# A minibinder against a Parcubacteria PPC domain

Let me start with a lysine. It sat on a loop of our target, a PPC domain-containing protein from the Parcubacteria group, beside the strands and short helical turn that made up most of the site. Facing it was a helical binder of 65 residues.

Here is the target: MQVIASHGNQFVFNLARGEELFETLLSWCKENNIAGATLTGLGAADELELAYYHLPTQTYERHQINEEVEILSLNGNLGTLKGEKMLHIHGVFGKRDLSTFGGHLFRLRVSGACEIHLTVLPAPLNRSFDEKTGLNLLCRM

And the starting binder: SLEAYYRKALKNMTDEQADSYLNLLQKMIVASGKKDEDAIASFKAFMRALSKSDLKPKAYLQDPQ

This is the structural model for those sequences.
Amino acid sequence: MQVIASHGNQFVFNLARGEELFETLLSWCKENNIAGATLTGLGAADELELAYYHLPTQTYERHQINEEVEILSLNGNLGTLKGEKMLHIHGVFGKRDLSTFGGHLFRLRVSGACEIHLTVLPAPLNRSFDEKTGLNLLCRM
Amino acid sequence: SLEAYYRKALKNMTDEQADSYLNLLQKMIVASGKKDEDAIASFKAFMRALSKSDLKPKAYLQDPQ
């Protein structure tokens, strides 16, 4: 992963072919002591795992995608859960026939490139378990 | 209560053991087509107990975001 630009609390990255989005970005955030951030992105991927959260069972319905897709939109944040940094990312993707699909993102391997814009926050985004939803929601400090 | 039972059980578990049990509960729910109400109740109670423990199983850190 290459840091293309850095301006105050703004960073632009280019992830290369074969890099995994979560591992690569989390590693950088840990090395640079990033407490909290928001992010957006776009690019191309050839392997990803998406999910739909089924609220009645409080479980994810996971889908493995093993084909070349456009990354039309990534939106997410960097938070902290039980003292561990974690990325929460949703995405919208385009197939070769231009149909679109999306969901909660668990894993993504970059194919062509993936461009990430990260905004560093002055404080951590804390998460805690919410019994009503079964999700680790952002919580007030 | 079922959560209270799991909180006691978790005191004697490793992260790896808790991860294995989480994956088992998820498999039971999927195998029933999400209709096994007892398995769903067990999963919810185990998630609540985990949230209050010091354990950090991989499936917990990845799944309920």

Every structure and outcome here came from computation, and none was confirmed by experiment. Each step made one or two swaps in the parent sequence, meaning the best design up to then.

## The lysine loop and the threonine patch

We began with Leu50Gln, a variant that brought a loss in predicted affinity. Leu50, in the binder's third helix, had hydrogen-bonded through its backbone to that lysine, target Lys82. Glutamine has the same backbone, so the contacts did not explain why the variant lacked a reliable pose.

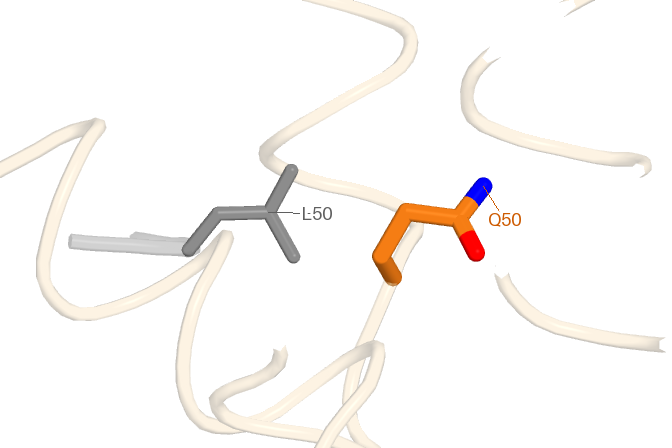
Leu50Gln on the parent's pose, old side chain gray and new one orange, with no target residue near enough to appear in blue. Here and below, any dashes link polar atoms that lie close in one sampled model; the text counts only contacts that most of the models share.

With Lys34Phe installed, the design was predicted to be a far superior binder. The loop lysine had rested against target Thr57 and formed a salt bridge with Glu61. Phenylalanine gave up the bridge, still lay against both residues and also reached His54. I infer that a nonpolar ring covering this patch was worth more than the charge pair. This became the parent sequence.

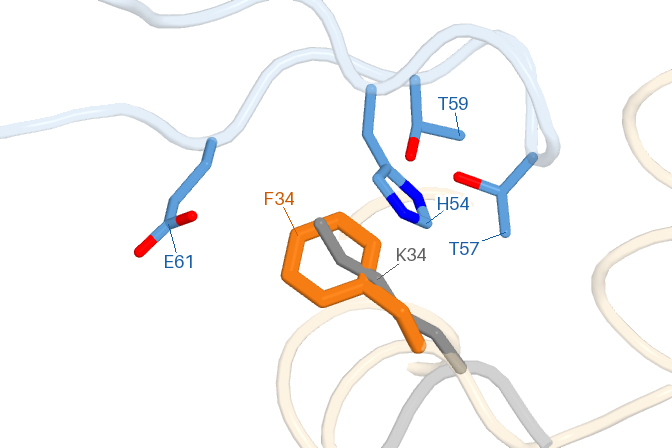
Lys34Phe with target His54, Thr57, Thr59 and Glu61.

## The binder's tail and the target's strands

Scoring Phe43Leu with Pro64Phe suggested better binding. In the third helix, leucine only grazed target Thr59, where phenylalanine had packed. In the tail, Pro64 had by then only brushed the target, whereas Phe64 made backbone hydrogen bonds with target Asn136, perhaps helped by the amide hydrogen that proline lacks. Binder Asp63 also gained a salt bridge to target Arg62. Neither swap could take sole credit, and both were carried forward.

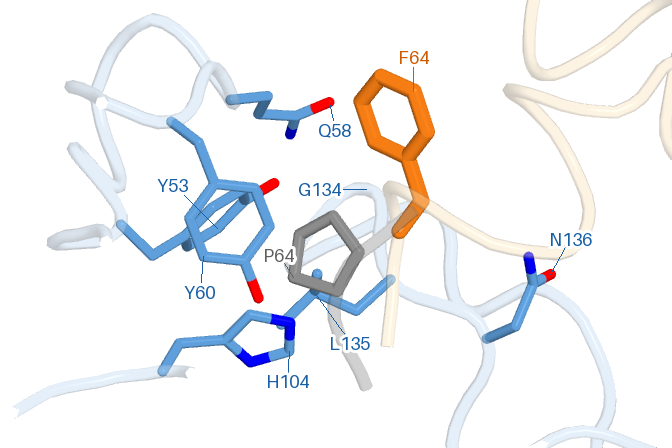
Pro64Phe with target Tyr53, Tyr60, His104, Leu135 and Asn136 among its neighbours.

The form carrying Tyr60Thr and Gln62Phe was predicted to perform far worse than the parent sequence, and its placement became uncertain. In the fourth helix, binder Tyr60 had lain against target Leu81 and Lys82 and hydrogen-bonded to Asn136, while Gln62 had hardly met target Phe106. Threonine was probably too short to replace the tyrosine, though the new phenylalanine may have contributed.

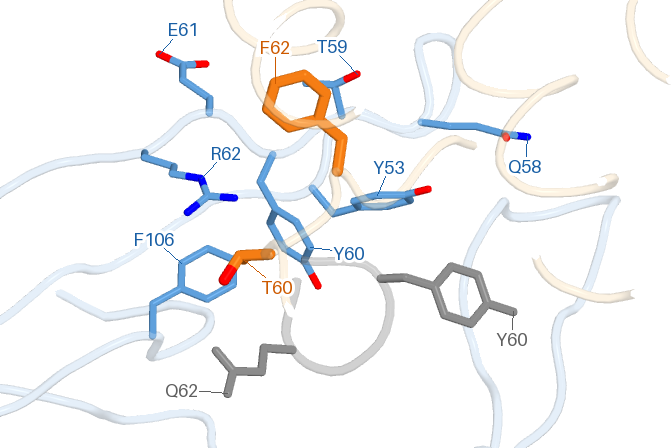
Tyr60Thr and Gln62Phe on the parent's pose, with target residues including Tyr53, Tyr60, Arg62 and Phe106.

## Around the target's Lys82 and Glu84

As I read the prediction, Met47Glu with Lys56Arg was a large loss for binding. Binder Met47 had rested on target Phe129, and the loop residue Lys56 had formed a salt bridge with target Glu84 and a hydrogen bond to the Lys82 backbone. No dependable pose remained. Arginine kept the charge, so I suspect the carboxylate beside an aromatic ring, but arginine's different shape could also have mattered.

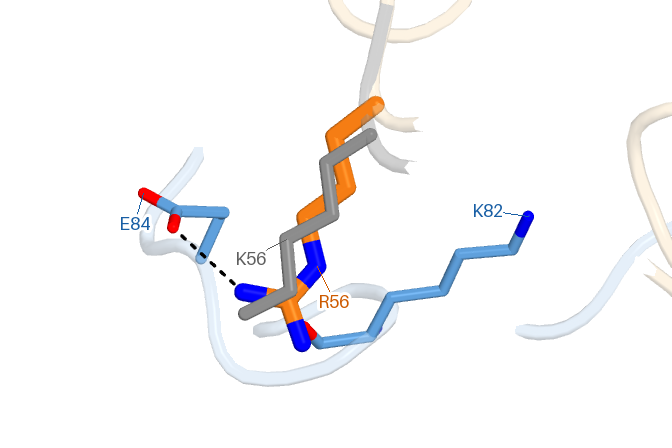
Lys56Arg with target Lys82 and Glu84.

The Lys56Asp variant showed a steep drop in predicted affinity, with no settled pose. This swap came alone. It replaced a long, positive side chain with a short, negative one, which would presumably lose the bond to the target's Lys82 backbone and repel Glu84.

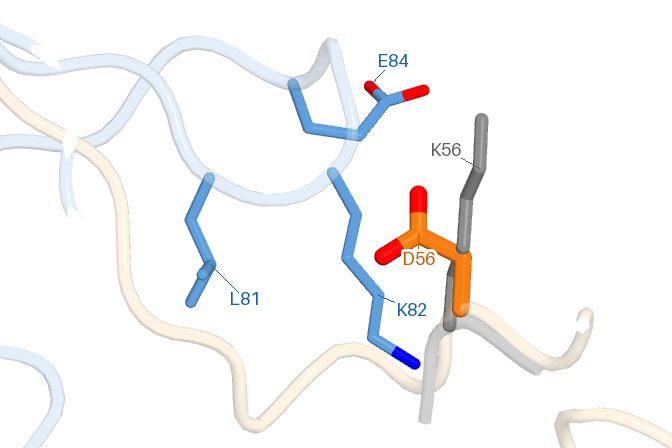
Lys56Asp on the parent's pose, with target Leu81, Lys82 and Glu84.

## Across the strands to the threonines

With Gln65Thr in place, the binder was expected to be far inferior. Its terminal glutamine had lain against target Met86 and His88 and hydrogen-bonded to the backbone of Leu87. The variant could not be placed with confidence. Threonine is polar too, but it probably lacked the reach.

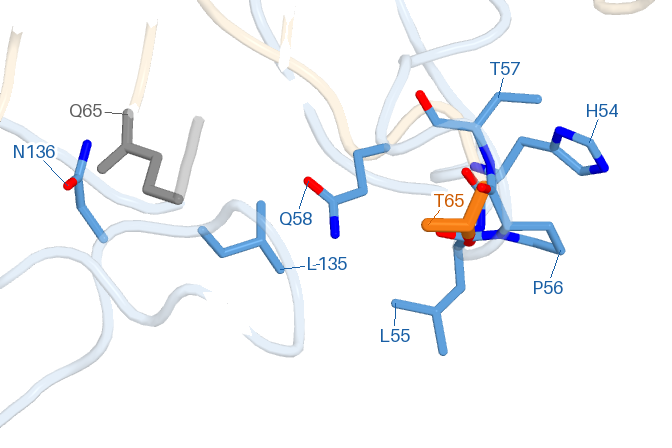
Gln65Thr on the parent's pose, with target residues including His54, Thr57, Leu135 and Asn136.

Scoring Phe34Met with Leu61Ile suggested much poorer binding and gave no trustworthy pose. Binder Phe34 had spread over target His54, Thr57, Thr59, Tyr60 and Glu61, and binder Leu61, in the fourth helix, had packed against Leu81 and Glu84. Both swaps kept a hydrophobic side chain, so shape seemed to matter, whether the lost ring or isoleucine's branch near the backbone.

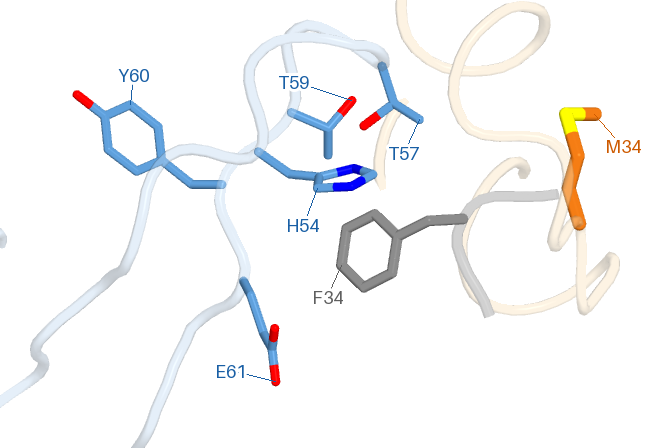
Phe34Met on the parent's pose, with target His54, Thr57, Thr59, Tyr60 and Glu61.

Against the target, the form with Ile40Gln and Lys44Leu did far worse in the prediction. Both sat in the third helix. Glutamine still met target Thr57, though with a more polar surface than isoleucine. Leucine could not make Lys44's hydrogen bond to the backbone of target Pro56, and it only skimmed Gln58, where lysine had packed. Either change could have been responsible.

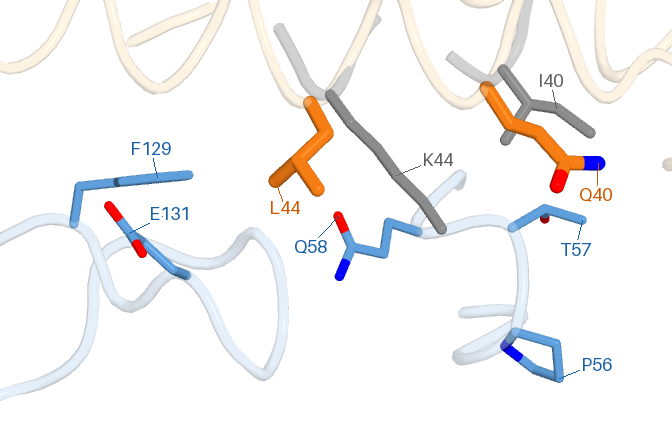
Ile40Gln and Lys44Leu with target Pro56, Thr57, Gln58, Phe129 and Glu131.

## The core of the site and its margins

The way I see it, Val30Ile with Tyr60Gln was a large predicted loss, and the pose was left in doubt. Val30, in the binder's second helix, had made only glancing contact near target Thr59. Glutamine could offer hydrogen bonds in place of binder Tyr60, but no ring to lay against target Leu81 and Lys82. That echoed the threonine result, although neither replacement was tested alone.

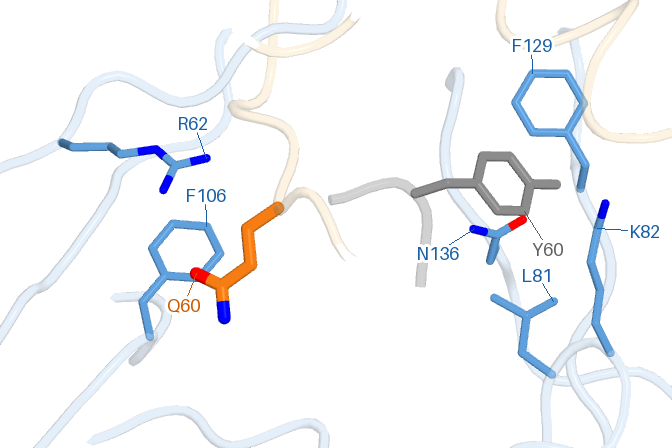
Tyr60Gln on the parent's pose, with target Arg62, Leu81, Lys82, Phe106, Phe129 and Asn136.

The variant with Leu43Ser and Gln62Glu brought a gain in predicted affinity. Both old side chains had been marginal to the interface, and neither new one held a steady contact. Elsewhere, binder Tyr60 settled against target Phe129, Lys44 against Thr57, and Gln26 against Thr59, though Gln26 lost a hydrogen bond to target Arg62. The benefit may therefore have been indirect. Both swaps entered the parent sequence.

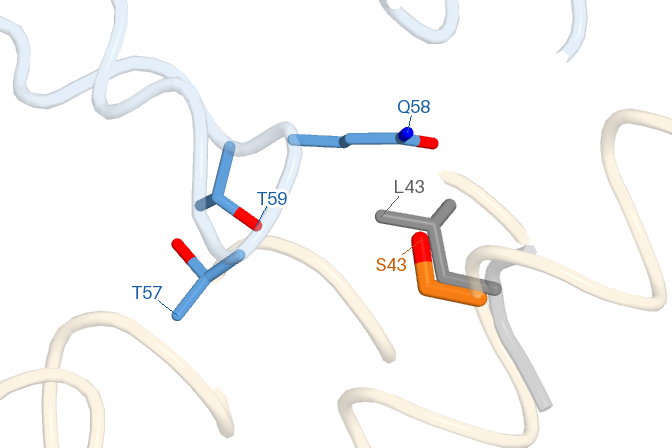
Leu43Ser with target Thr57, Gln58 and Thr59.

With Leu55Lys installed, the design was predicted to be a much weaker binder, without a convincing pose. This loop residue had bonded to target Lys82 through its backbone, so the contacts offered no direct explanation. An added positive charge may have been unwelcome near that lysine, or leucine may have supported the loop.

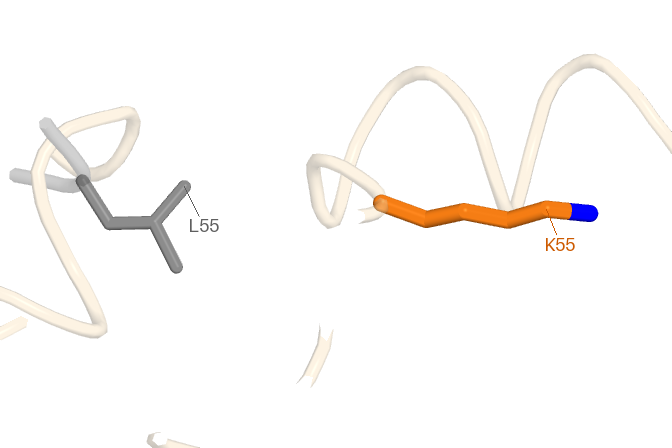
Leu55Lys on the parent's pose, with no target residue close enough to draw.

## The strand edge and the aromatic contacts

Scoring Gln26Asp pointed to far poorer binding. From the binder's second helix, glutamine had hydrogen-bonded to target Thr59 and to the backbone of target Tyr60. Aspartate, shorter and lacking a side-chain donor, merely brushed Thr59 and Arg62. Binder Lys52 gained a salt bridge to target Glu131, but packing on target Tyr53, Lys82 and Phe129 was reduced, as though the interface had loosened.

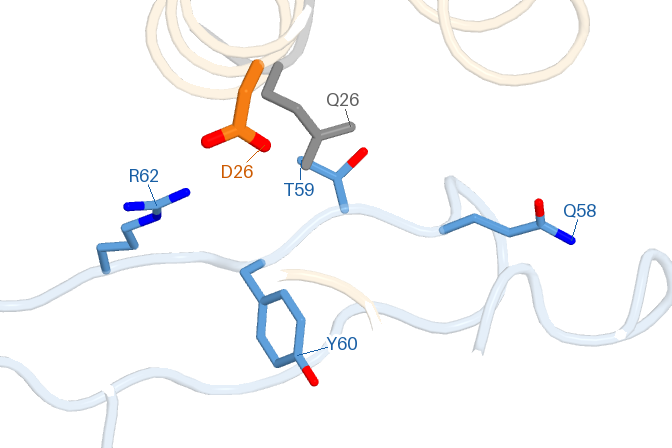
Gln26Asp with target Gln58, Thr59, Tyr60 and Arg62.

The form with Ile29Leu and Phe64His was computed to perform far below the parent sequence, and it found no firm placement. Binder Ile29, in the second helix, had packed on target Thr59, while Phe64 by now nestled against target Tyr53, Tyr60 and Leu135. A smaller, more polar ring may have suited that hydrophobic group less well, but I cannot separate this from the leucine's effect.

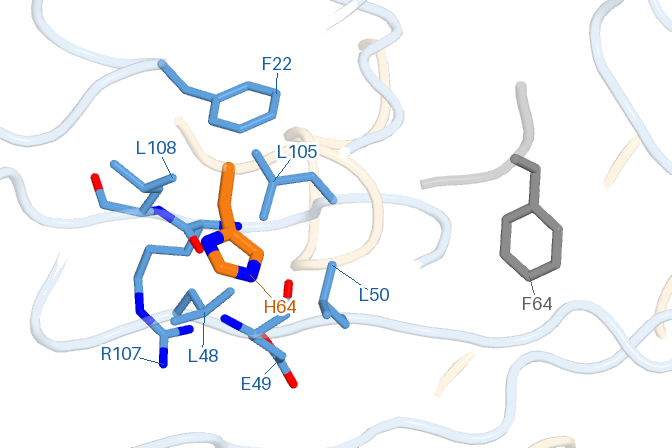
Phe64His on the parent's pose, with target residues including Phe22, Leu48, Leu50 and Leu105.

To my eye, the prediction made Phe34Tyr a heavy loss for binding, with an unreliable pose. The swap added only a hydroxyl to the binder ring covering target His54, Thr57, Thr59 and Glu61. Perhaps that group had no room or no partner. Being aromatic was apparently not enough here.

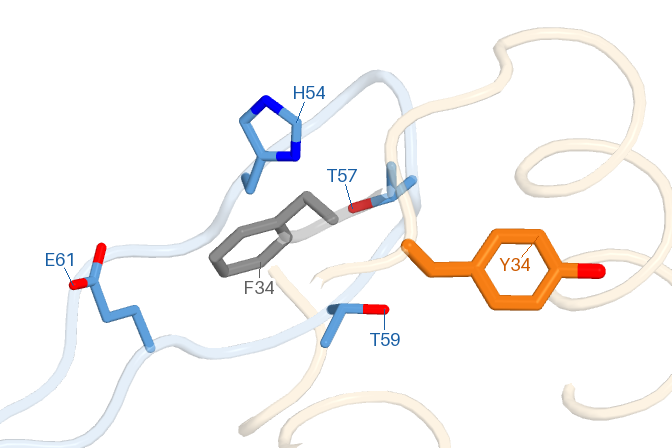
Phe34Tyr on the parent's pose, with target His54, Thr57, Thr59 and Glu61.

The Ser51Phe variant lost a great deal of predicted affinity and had no clear pose. The serine, in the binder's third helix, had sat against target Phe129. Pairing two rings can be attractive, but this space probably fitted only a small side chain.

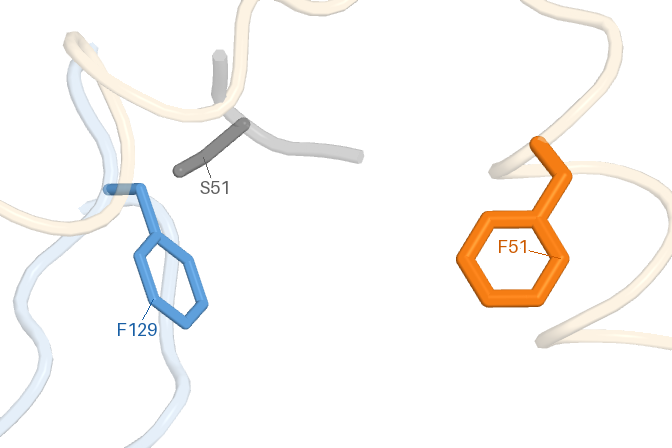
Ser51Phe on the parent's pose, with target Phe129.

## What this target wanted

The best design carried Lys34Phe, Phe43Ser, Gln62Glu and Pro64Phe. It was predicted to bind far better than the start, with a confidently modelled interface.

Its sequence was: SLEAYYRKALKNMTDEQADSYLNLLQKMIVASGFKDEDAIASSKAFMRALSKSDLKPKAYLEDFQ

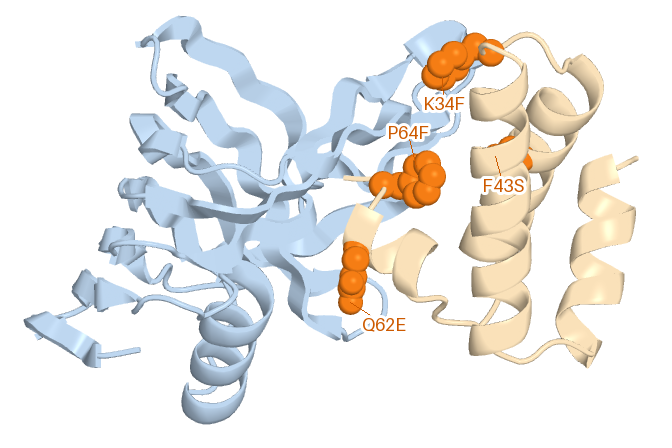
The final complex, target pale blue and binder pale orange, with side chains that differ from the start as orange spheres.

On single-swap evidence, the predictions favored phenylalanine at binder position 34 over the target's threonine patch, and long hydrogen-bond donors, Gln26 and Gln65, reaching the target's backbone. They also favored positive Lys56 opposite target Glu84, a small residue at 51 beside target Phe129, and leucines at 50 and 55.

Less certainly, because the swaps came in pairs, they favored binder rings at 60 and 64 around target Asn136, the hydrophobic Ile29, Ile40, Met47 and Leu61, and Lys44 bonding to the target's Pro56 backbone. Binder positions 43 and 62 needed no steady contact.

The predictions argued against shortening the polar anchors, placing an acid at 26 or 56, adding bulk at 51, or assuming that a near relative, even tyrosine for phenylalanine, would fit.